Engineer: A histidine on one of the target's helices stands out at this site, where the antibody's heavy and light chains both reach it. The target is the UPF0102 protein CbuK_0265 from Coxiella burnetii.

Target sequence: MFSLTQKIGFNAEKTACRYLQKQGLSFITKNFRYKQGEIDLIMSDQSILVFIEVRYRRFSDFIHPVATVTPLKQRRLIKTELHYLQKHRLLDKISCRFDIVGITADRQITWIKNAIEVEY

Starting antibody Fv: VH: QVQLQQSGPRLVRPSQTLSLTCAISGDSVSSTDYSWSWIRQSPSRGLEWLGRTYYDGEWENEYAVSVKSRITVNPDTSRNQFTLQLNSVTPEDTALYYCARAPNDLGPFAFAYWGQGTLVTVSS VL: QSALTQPASVSGSPGQSITISCTGTSSDVGNWLLRTWYQQHPDKAPKVLLYYLSVRASGVSSRFSGSKSGNTASLTISGLQAEDQADYHCSSVNSNQQLVFGGGTKLTVL

Backbone model:
């Protein structure tokens, strides 16, 4: 049974994807899962593979979108990203980054590149 | 071992519907790991991706703009296959048609497995 | 929508290296990660060689490599062999998120 928050997050993912496509990124996949982690969007930015977490907020209260991603959530995202790279034999072969896209109810979009530092 | 086996008519009249079937063995059409595409090849157009279907909690479809108004790609989980329906064909739809599988998380790229191909002629 | 341009044919002698180019518009070619190369022998389906620009598919010889320069992606075949005689196709995703193929290149081994 999906919560209202999950339903709102799904709509935000489509909005983020369309926004990023207008910025020149190409869609690869959505909702990539590994164990307890899920990456909302995977896209390409020219030669860079981009992993994206989408954050929806009801208010434009100026809290930085990175602050809404807990350390536990970050660890799950990083593990999920690593699995993707290993599955496709990309580890140590391509450049990648992890971005956050924040969306508010008034349709403001904040795109933070390299928002999650991925070290392993 | 995954195998893709195509079937369907090789001659279709103009204005009719072209229908092809791709039967899957060694895997499931409903696997969340893969997407299932139709691709055709002709001397005048080369290789041409037509569309795909895949399951990611819901069934999704994506179609090439050039055929979007005429195409349907449907999964059939009970027979473990997927089909191509292309309506209102003309002689320009004469081509060698392939079905193909790609990893779902690579989108419609890296087609490692292909059916044997079906040459379809559209002629009166 | 932009097309990917490949030379219609290339040729080489056994043991040589040859390069097949694949050029699009700057916006389409700038999406380098989605570049895929296929080999197709007569009467056979295409076989993936490289994906993500330069990553070899399982079982593909290290004689095949991928690269880019400016708006052109390149497939290089080193140590050319008779069985390399085939058609070669590149593909990418255009600015409308549509998968596109180049026109193909016929490689003749002399």
């Amino acid at each position: 049974m999906f919560s209202l928050t999950q339903k709102i997050g799904f709509n935000a993912e489509k909005t983020a994807c369309r926004y990023l496509q207008k910025q020149g990124l190409s869609f690869i996949t959505k909702n990539f899962r590994y164990k307890q982690g899920e990456i909302d969007l995977i896209m390409s930015d020219q030669s860079i593979l981009v992993f994206i977490e989408v954050r929806y907020r009801r208010f434009s209260d100026f809290i930085h979108p990175v602050a809404t991603v807990t350390p536990l959530k970050q660890r799950r995202l990083i593990k999920t990203e690593l699995h993707y790279l290993q599955k496709h034999r990309l580890l140590d072969k391509i450049s990648c980054r992890f971005d956050i896209v924040g969306i508010t109810a008034d349709r403001q979009i904040t795109w933070i590149k390299n928002a999650i530092e991925v070290e392993y | 071992q995954v195998q893709l086996q195509q079937s369907g008519p090789r001659l279709v009249r103009p204005s009719q519907t072209l229908s092809l079937t791709c039967a899957i063995s060694g895997d499931s059409v409903s696997s969340t790991d893969y997407s299932w595409s139709w691709i055709r090849q002709s001397p005048s157009r080369g290789l041409e991706w037509l569309g795909r279907t895949y399951y990611d909690g819901e069934w999704e479809n994506e179609y090439a703009v050039s055929v979007k108004s005429r195409i349907t790609v449907n999964p059939d989980t009970s027979r473990n296959q997927f089909t191509l329906q292309l309506n209102s064909v003309t002689p320009e739809d004469t081509a060698l048609y392939y079905c193909a599988r790609a990893p779902n998380d690579l989108g419609p790229f890296a087609f490692a497995y292909w059916g044997q191909g079906t040459l379809v002629t559209v002629s009166s | 929508q932009s097309a990917l341009t490949q030379p219609a044919s290339v040729s080489g002698s056994p043991g040589q290296s040859i390069t097949i180019s694949c050029t699009g518009t700057s916006s389409d070619v700038g999406n380098w990660l989605l570049r895929t190369w296929y080999q197709q022998h007569p009467d056979k389906a295409p076989k993936v060689l490289l994906y993500y620009l330069s990553v070899r598919a399982s079982g593909v010889s290290s004689r095949f490599s991928g690269s880019k320069s400016g708006n052109t992606a390149s497939l290089t075949i080193s140590g050319l062999q008779a069985e390399d005689q085939a058609d070669y196709h590149c593909s990418s995703v255009n600015s409308n998120q549509q998968l596109v193929f180049g026109g193909g290149t016929k490689l003749t081994v002399l």

Numbering is sequential along each chain. H: and L: mark the binder's heavy and light chains, and target residues have no prefix.

Analyst: Every structure and binding effect we discuss is a computed prediction, with no laboratory measurement behind it. Each variant is built on the incumbent, the best design so far, and compared with it.

Engineer: L:Gly30 in CDR-L1 grazes Gln46, and framework L:Ala57 grazes Arg89. Does L:G30Y + L:A57L tend to improve or spoil binding?

Analyst: It seems to do neither in the predictions, so the start remains the incumbent. The tyrosine rests against Gly24 and Gln46, while the leucine still hardly reaches Arg89. The added loop contact may be too peripheral to matter.

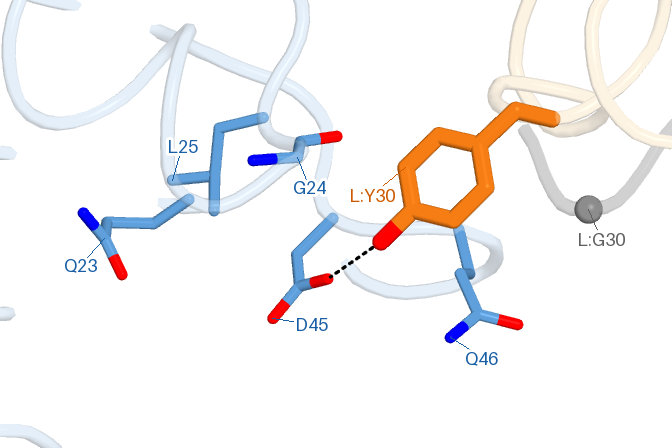
L:G30Y near Gly24 and Gln46, with the old side chain gray, the new one orange and target residues blue. In every panel, a dashed line is a polar contact in that particular model; the description keeps to bonds found in a majority of the models.

Engineer: H:Asp56 in CDR-H2 forms a salt bridge with Lys30, and L:Tyr51 in CDR-L2 hydrogen-bonds to the His88 backbone. After H:D56N + L:Y51M, how well does the antibody bind?

Analyst: Less well, by prediction, and with no reliable pose. Asparagine lacks the charge and methionine the hydroxyl that those contacts use, so either could be responsible.

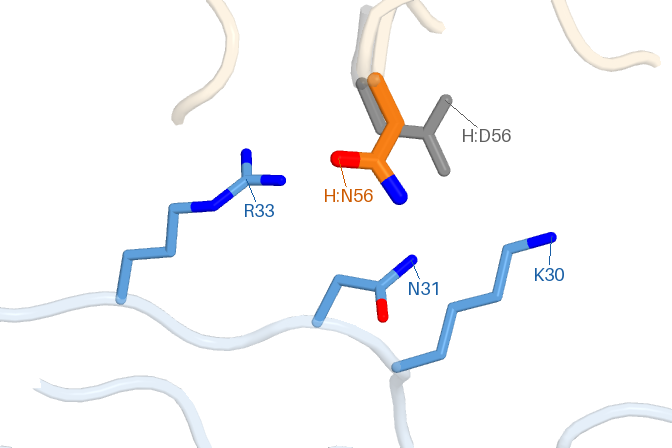
H:D56N near Lys30, Asn31 and Arg33.

Engineer: In the framework, L:Leu34 lies against Ile28, and L:Val55 brushes Arg89, Leu90 and Lys93. True or false: L:L34Q + L:V55D would impair recognition.

Analyst: True, predicted recognition is impaired, and the pose is uncertain. Polar groups beside Ile28 and Leu90 may be costly to strip of water, though their effects cannot be separated.

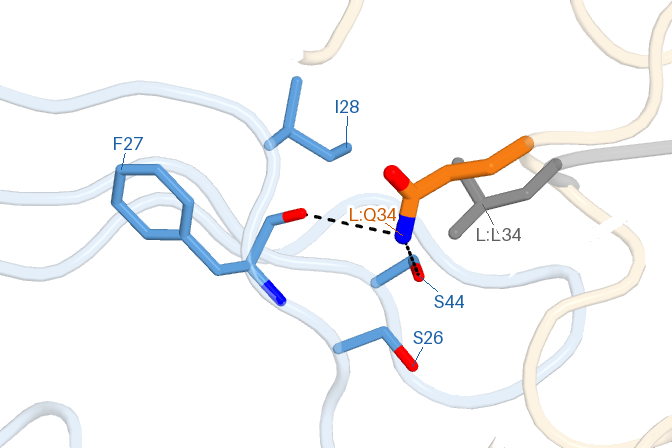
L:L34Q near Ser26, Ile28 and Ser44.

Engineer: Framework L:Leu33 nestles among Ser44, Ser47, Leu49 and Ile94, with a backbone-to-backbone hydrogen bond to Gln46. L:Tyr51 has its bond to His88. Tag L:L33K + L:Y51D as better, worse or tie.

Analyst: Worse, by a large predicted margin, with no dependable pose. A charge beside hydrophobic Leu49 and Ile94 is a plausible cause, as is losing the tyrosine.

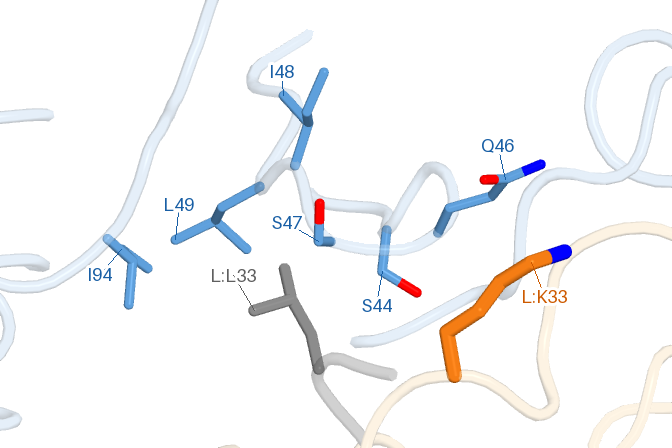
L:L33K laid onto the incumbent's pose, near Ser44, Ser47, Leu49 and Ile94.

Engineer: H:Asp105 in CDR-H3 forms a salt bridge with Lys87, a hydrogen bond with His88 and a backbone hydrogen bond with Tyr84, and also touches Thr29 and Phe32. Framework L:Arg56 bonds through its backbone to Arg89. Weaker or stronger with H:D105Y + L:R56W?

Analyst: Much weaker, as modelled, and the antibody cannot be placed with confidence. A bulky, neutral tyrosine probably cannot sustain the aspartate's polar network, although the tryptophan may contribute.

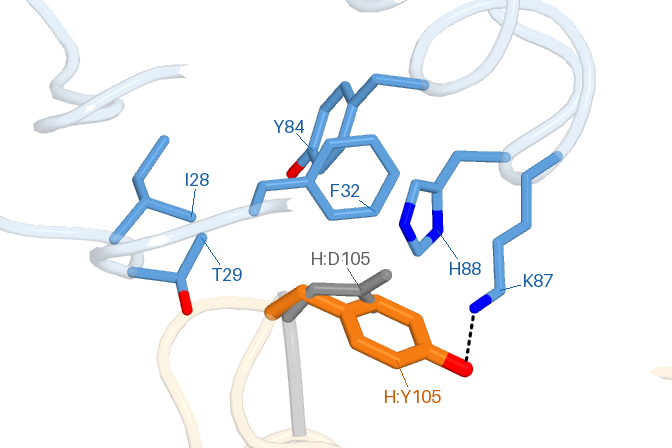
H:D105Y near Phe32, Tyr84, Lys87 and His88.

Engineer: Staying with that arginine beside Arg89, what is the expected affinity change for L:R56D alone?

Analyst: None to speak of is expected. The bond to Arg89 survives the charge reversal, presumably because it uses the binder's backbone. The start is still the incumbent.

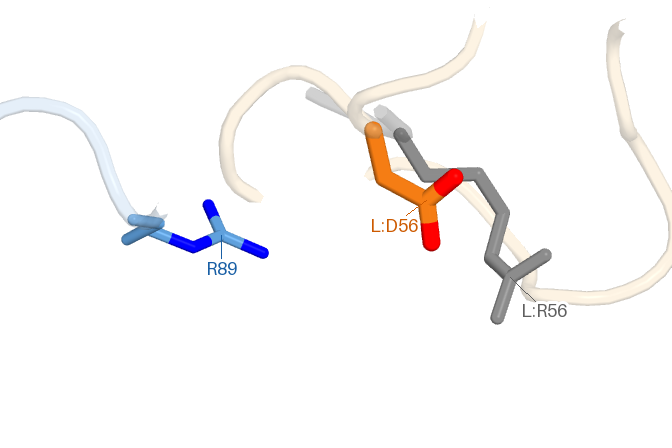
L:R56D beside Arg89.

Engineer: Framework L:Trp32 leans on Ser47 and pairs its backbone with that of Gln46. Does L:W32L tend to improve or spoil binding?

Analyst: It tends to improve predicted binding, and this variant becomes the incumbent. Leucine keeps the backbone bond and gives up Ser47, which L:Lys68 now touches, while L:Gln97 gains contact with Phe27. The smaller side chain may let its neighbours settle closer.

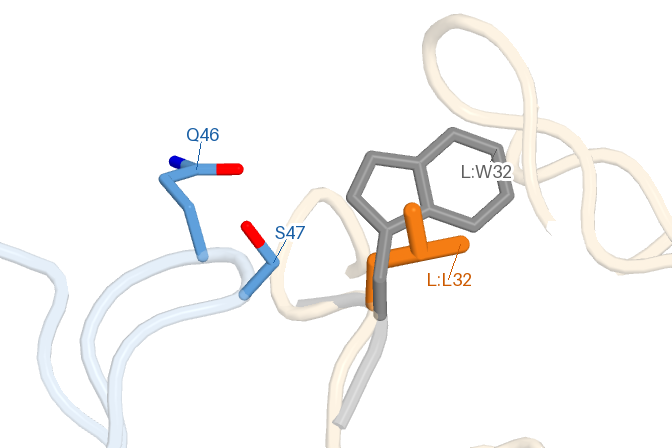
L:W32L beside Gln46 and Ser47.

Engineer: Neither H:Ala110 in CDR-H3 nor L:Leu99 in CDR-L3 touches the target consistently. How well does the antibody bind after H:A110L + L:L99A?

Analyst: Better than before, by prediction, so both substitutions carry forward. Neither new residue makes a lasting target contact. H:Asp105 even loses packing against Thr29 and Tyr84, as does L:Leu33 against Ile94, so the contacts do not explain the gain.

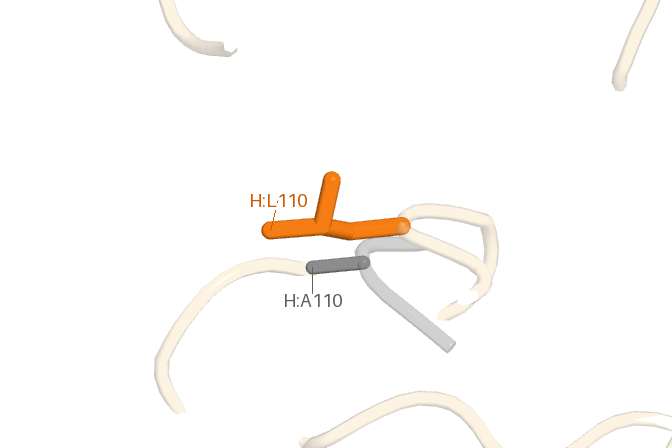
H:A110L, with no target residue close enough to draw.

Engineer: H:Leu106 in CDR-H3 sits against His88, and L:Tyr51 now only skims His88 and Leu90. True or false: H:L106N + L:Y51W would impair recognition.

Analyst: True, and severely so in the model. Asparagine touches and hydrogen-bonds to His88, while tryptophan makes only glancing contact. Elsewhere, the H:Asp56 bridge to Lys30 disappears, along with bonds from H:Asn104 to Thr29 and L:Asn31 to Gln46. Those losses may outweigh the new bond.

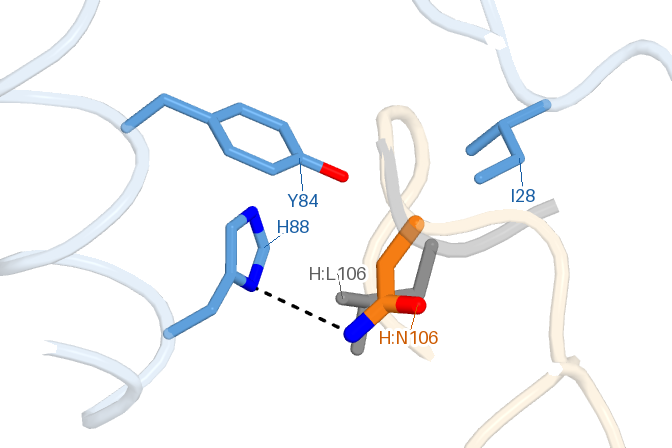
H:L106N near Ile28, Tyr84 and His88.

Engineer: H:Asn104 in CDR-H3 bonds through its backbone to Thr29, and L:Leu34 now contacts Ile28 and Ser44. Is H:N104Q + L:L34V better, worse or a tie?

Analyst: Far worse, as computed. Glutamine loses the Thr29 bond, and valine keeps Ile28 but not Ser44. H:Asp33 gains a salt bridge to Lys87, but the one to Lys30 goes. Changes in side-chain length may disturb the wider fit.

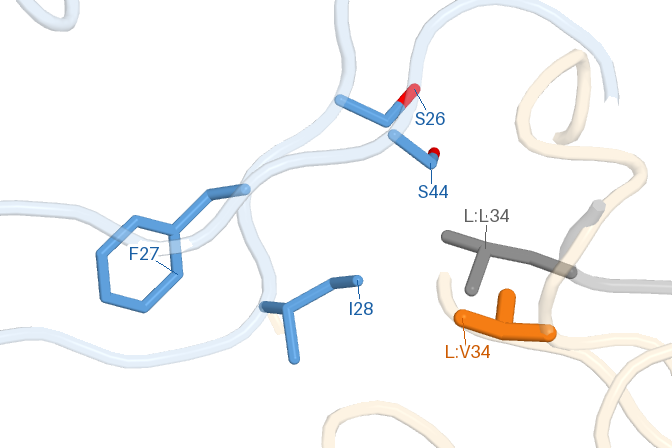
L:L34V near Ile28 and Ser44.

Engineer: L:Leu33 touches Ser44, Ser47 and Leu49 and has its backbone bond to Gln46. Weaker or stronger with L:L33I?

Analyst: Weaker, the prediction says. Isoleucine keeps all of that and adds packing against Gln46, Ile48 and Ile94, so the contacts offer no explanation. Branching next to the backbone may fit less comfortably here.

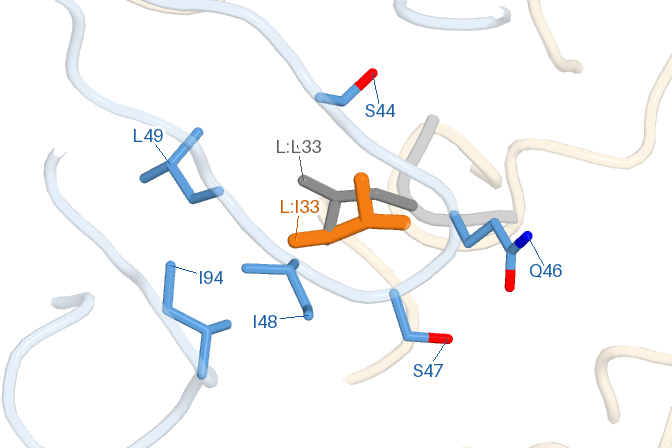
L:L33I near Gln46, Ile48, Leu49 and Ile94.

Engineer: L:Asn31 in CDR-L1 hydrogen-bonds to Ser26 and Ser44 and to the backbones of Gly24, Ser44 and Gln46. H:Leu106 rests on His88. What affinity change is expected for H:L106K + L:N31D?

Analyst: A predicted decrease, with a shifted pose. Lysine leaves His88 and only brushes Ile28 and Thr29, and the Lys30 bridge is lost. Aspartate keeps the serine side-chain bonds but none to the backbone, plausibly because it lacks asparagine's hydrogen-bond donor. Either substitution could drive the shift.

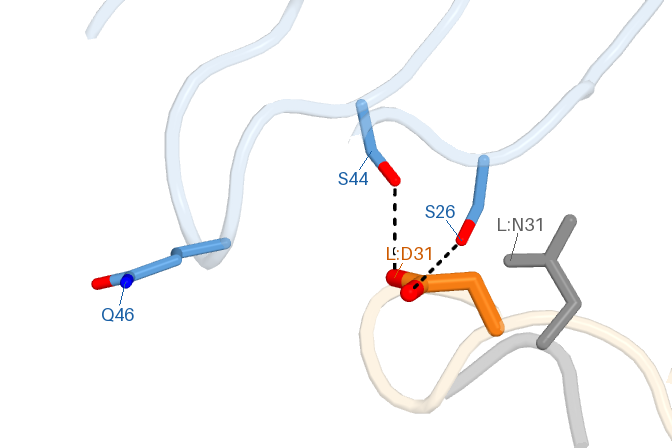
L:N31D near Ser26, Ser44 and Gln46, with the incumbent laid onto the new pose.

Engineer: L:Gly30 still grazes Gln46. Does L:G30H tend to improve or spoil binding?

Analyst: Neither, in the model, so the incumbent stays. Histidine bonds to the Gly24 backbone, but L:Asn31 loses its Gln46 bond and its packing against Ser44. It looks like an even trade.

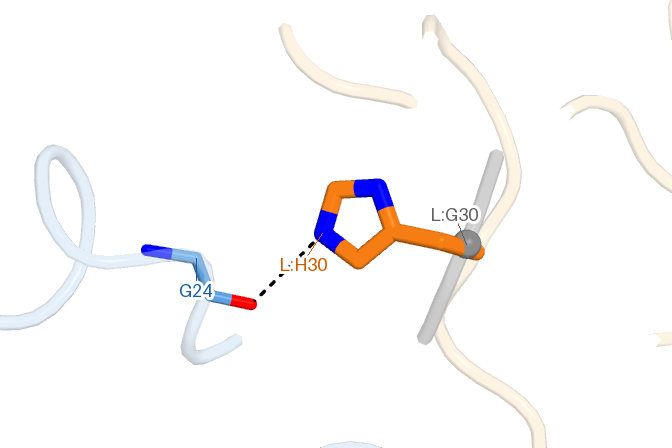
L:G30H beside Gly24.

Engineer: L:Leu34 lies against Ile28 and Ser44, and L:Leu53 in CDR-L2 against Ser47. After L:L34N + L:L53I, how well does the antibody bind?

Analyst: Predicted binding is about as before, and the incumbent is unchanged. Asparagine hydrogen-bonds to Ser26 and Ser44, isoleucine hardly reaches Ser47, and L:Tyr52 picks up Ile28 and Ile94. The new contacts may make up for the lost packing.

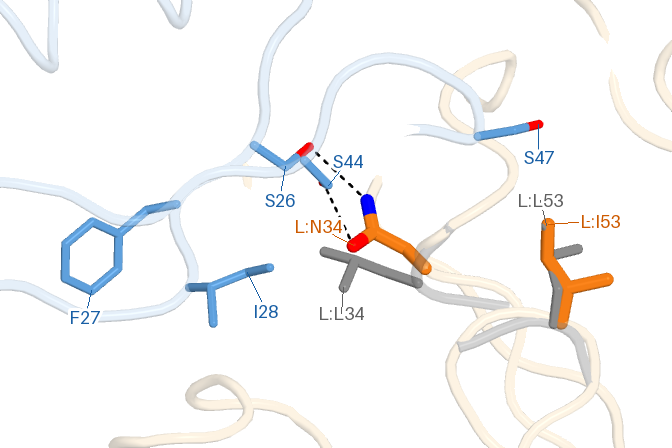
L:L34N + L:L53I near Ser26, Ile28, Ser44 and Ser47.

Engineer: H:Pro108 in CDR-H3 skims Phe27 and Ile28. L:Gln97 in CDR-L3 hydrogen-bonds to Gln21 and the backbones of Leu25 and Phe27. True or false: H:P108D + L:Q97Y would impair recognition.

Analyst: True, predicted recognition falls sharply, and no trustworthy pose emerges. Tyrosine probably cannot reproduce the amide's bonds, and replacing proline may loosen the loop while putting a charge near hydrophobic residues.

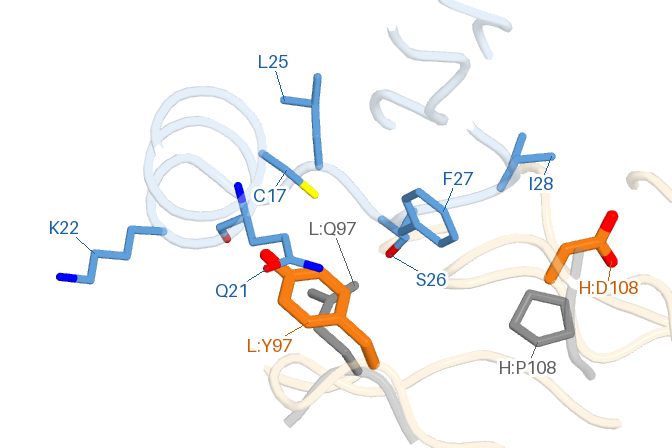
H:P108D + L:Q97Y laid onto the incumbent's pose, near Gln21, Leu25, Phe27 and Ile28.

Engineer: H:Ala112 in CDR-H3 has no consistent target contact, and L:Leu53 rests on Ser47. Tag H:A112D + L:L53I as better, worse or tie.

Analyst: Better, as predicted, and it becomes the incumbent. Aspartate makes no lasting contact, isoleucine only grazes Ser47, and L:Asn31 loses its Gln46 bond, so the contacts leave the gain unexplained. Neither substitution appears alone, so the credit stays with the pair.

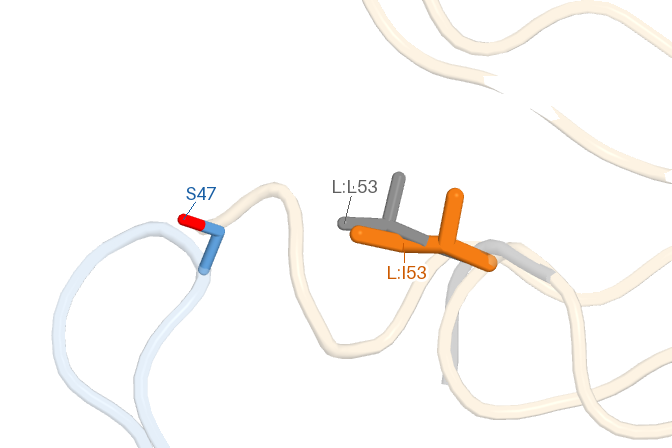
L:L53I beside Ser47.

Engineer: Which design ranks highest overall?

Analyst: The one carrying H:A110L + H:A112D + L:W32L + L:L53I + L:L99A. It is predicted to bind far better than the start, and its interface is modelled with confidence.

Its sequence: VH: QVQLQQSGPRLVRPSQTLSLTCAISGDSVSSTDYSWSWIRQSPSRGLEWLGRTYYDGEWENEYAVSVKSRITVNPDTSRNQFTLQLNSVTPEDTALYYCARAPNDLGPFLFDYWGQGTLVTVSS VL: QSALTQPASVSGSPGQSITISCTGTSSDVGNLLLRTWYQQHPDKAPKVLLYYISVRASGVSSRFSGSKSGNTASLTISGLQAEDQADYHCSSVNSNQQAVFGGGTKLTVL

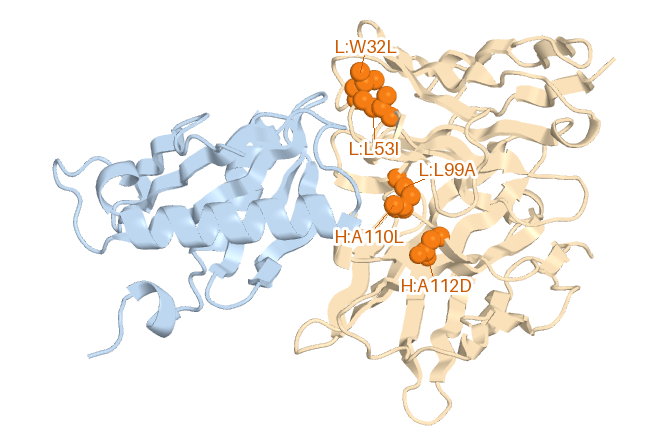
The whole final complex, with the target pale blue, the binder pale orange and side chains that differ from the start as orange spheres.

Engineer: What does this target want from a binder?

Analyst: On the heavy chain, the predictions favor acidic residues facing the target's lysines: H:Asp56 at Lys30, and H:Asp105 at Lys87 and His88. Beside them, H:Leu106 offers His88 a hydrophobic surface, and the H:Asn104 backbone holds Thr29.

On the light chain, they favor amides at L:Asn31, for Ser26 and Ser44, and at L:Gln97, for Gln21 and the nearby backbone. L:Leu32 and L:Leu33 pair with the Gln46 backbone, and single substitutions support leucine over tryptophan at the first and over isoleucine at the second. L:Leu34 covers Ile28, though asparagine is tolerated there alongside L:L53I, and L:Tyr52 and L:Val55 cover Leu90. L:Gly30 and L:Arg56 accept some change without benefit, while CDR3 positions off the interface can matter.

The predictions argue against removing the heavy chain's salt bridges, putting charges at hydrophobic contacts, or crowding polar networks with aromatic rings, although that evidence comes from paired substitutions. They favor keeping the existing hydrogen-bond networks and side-chain fit over simply adding contacts.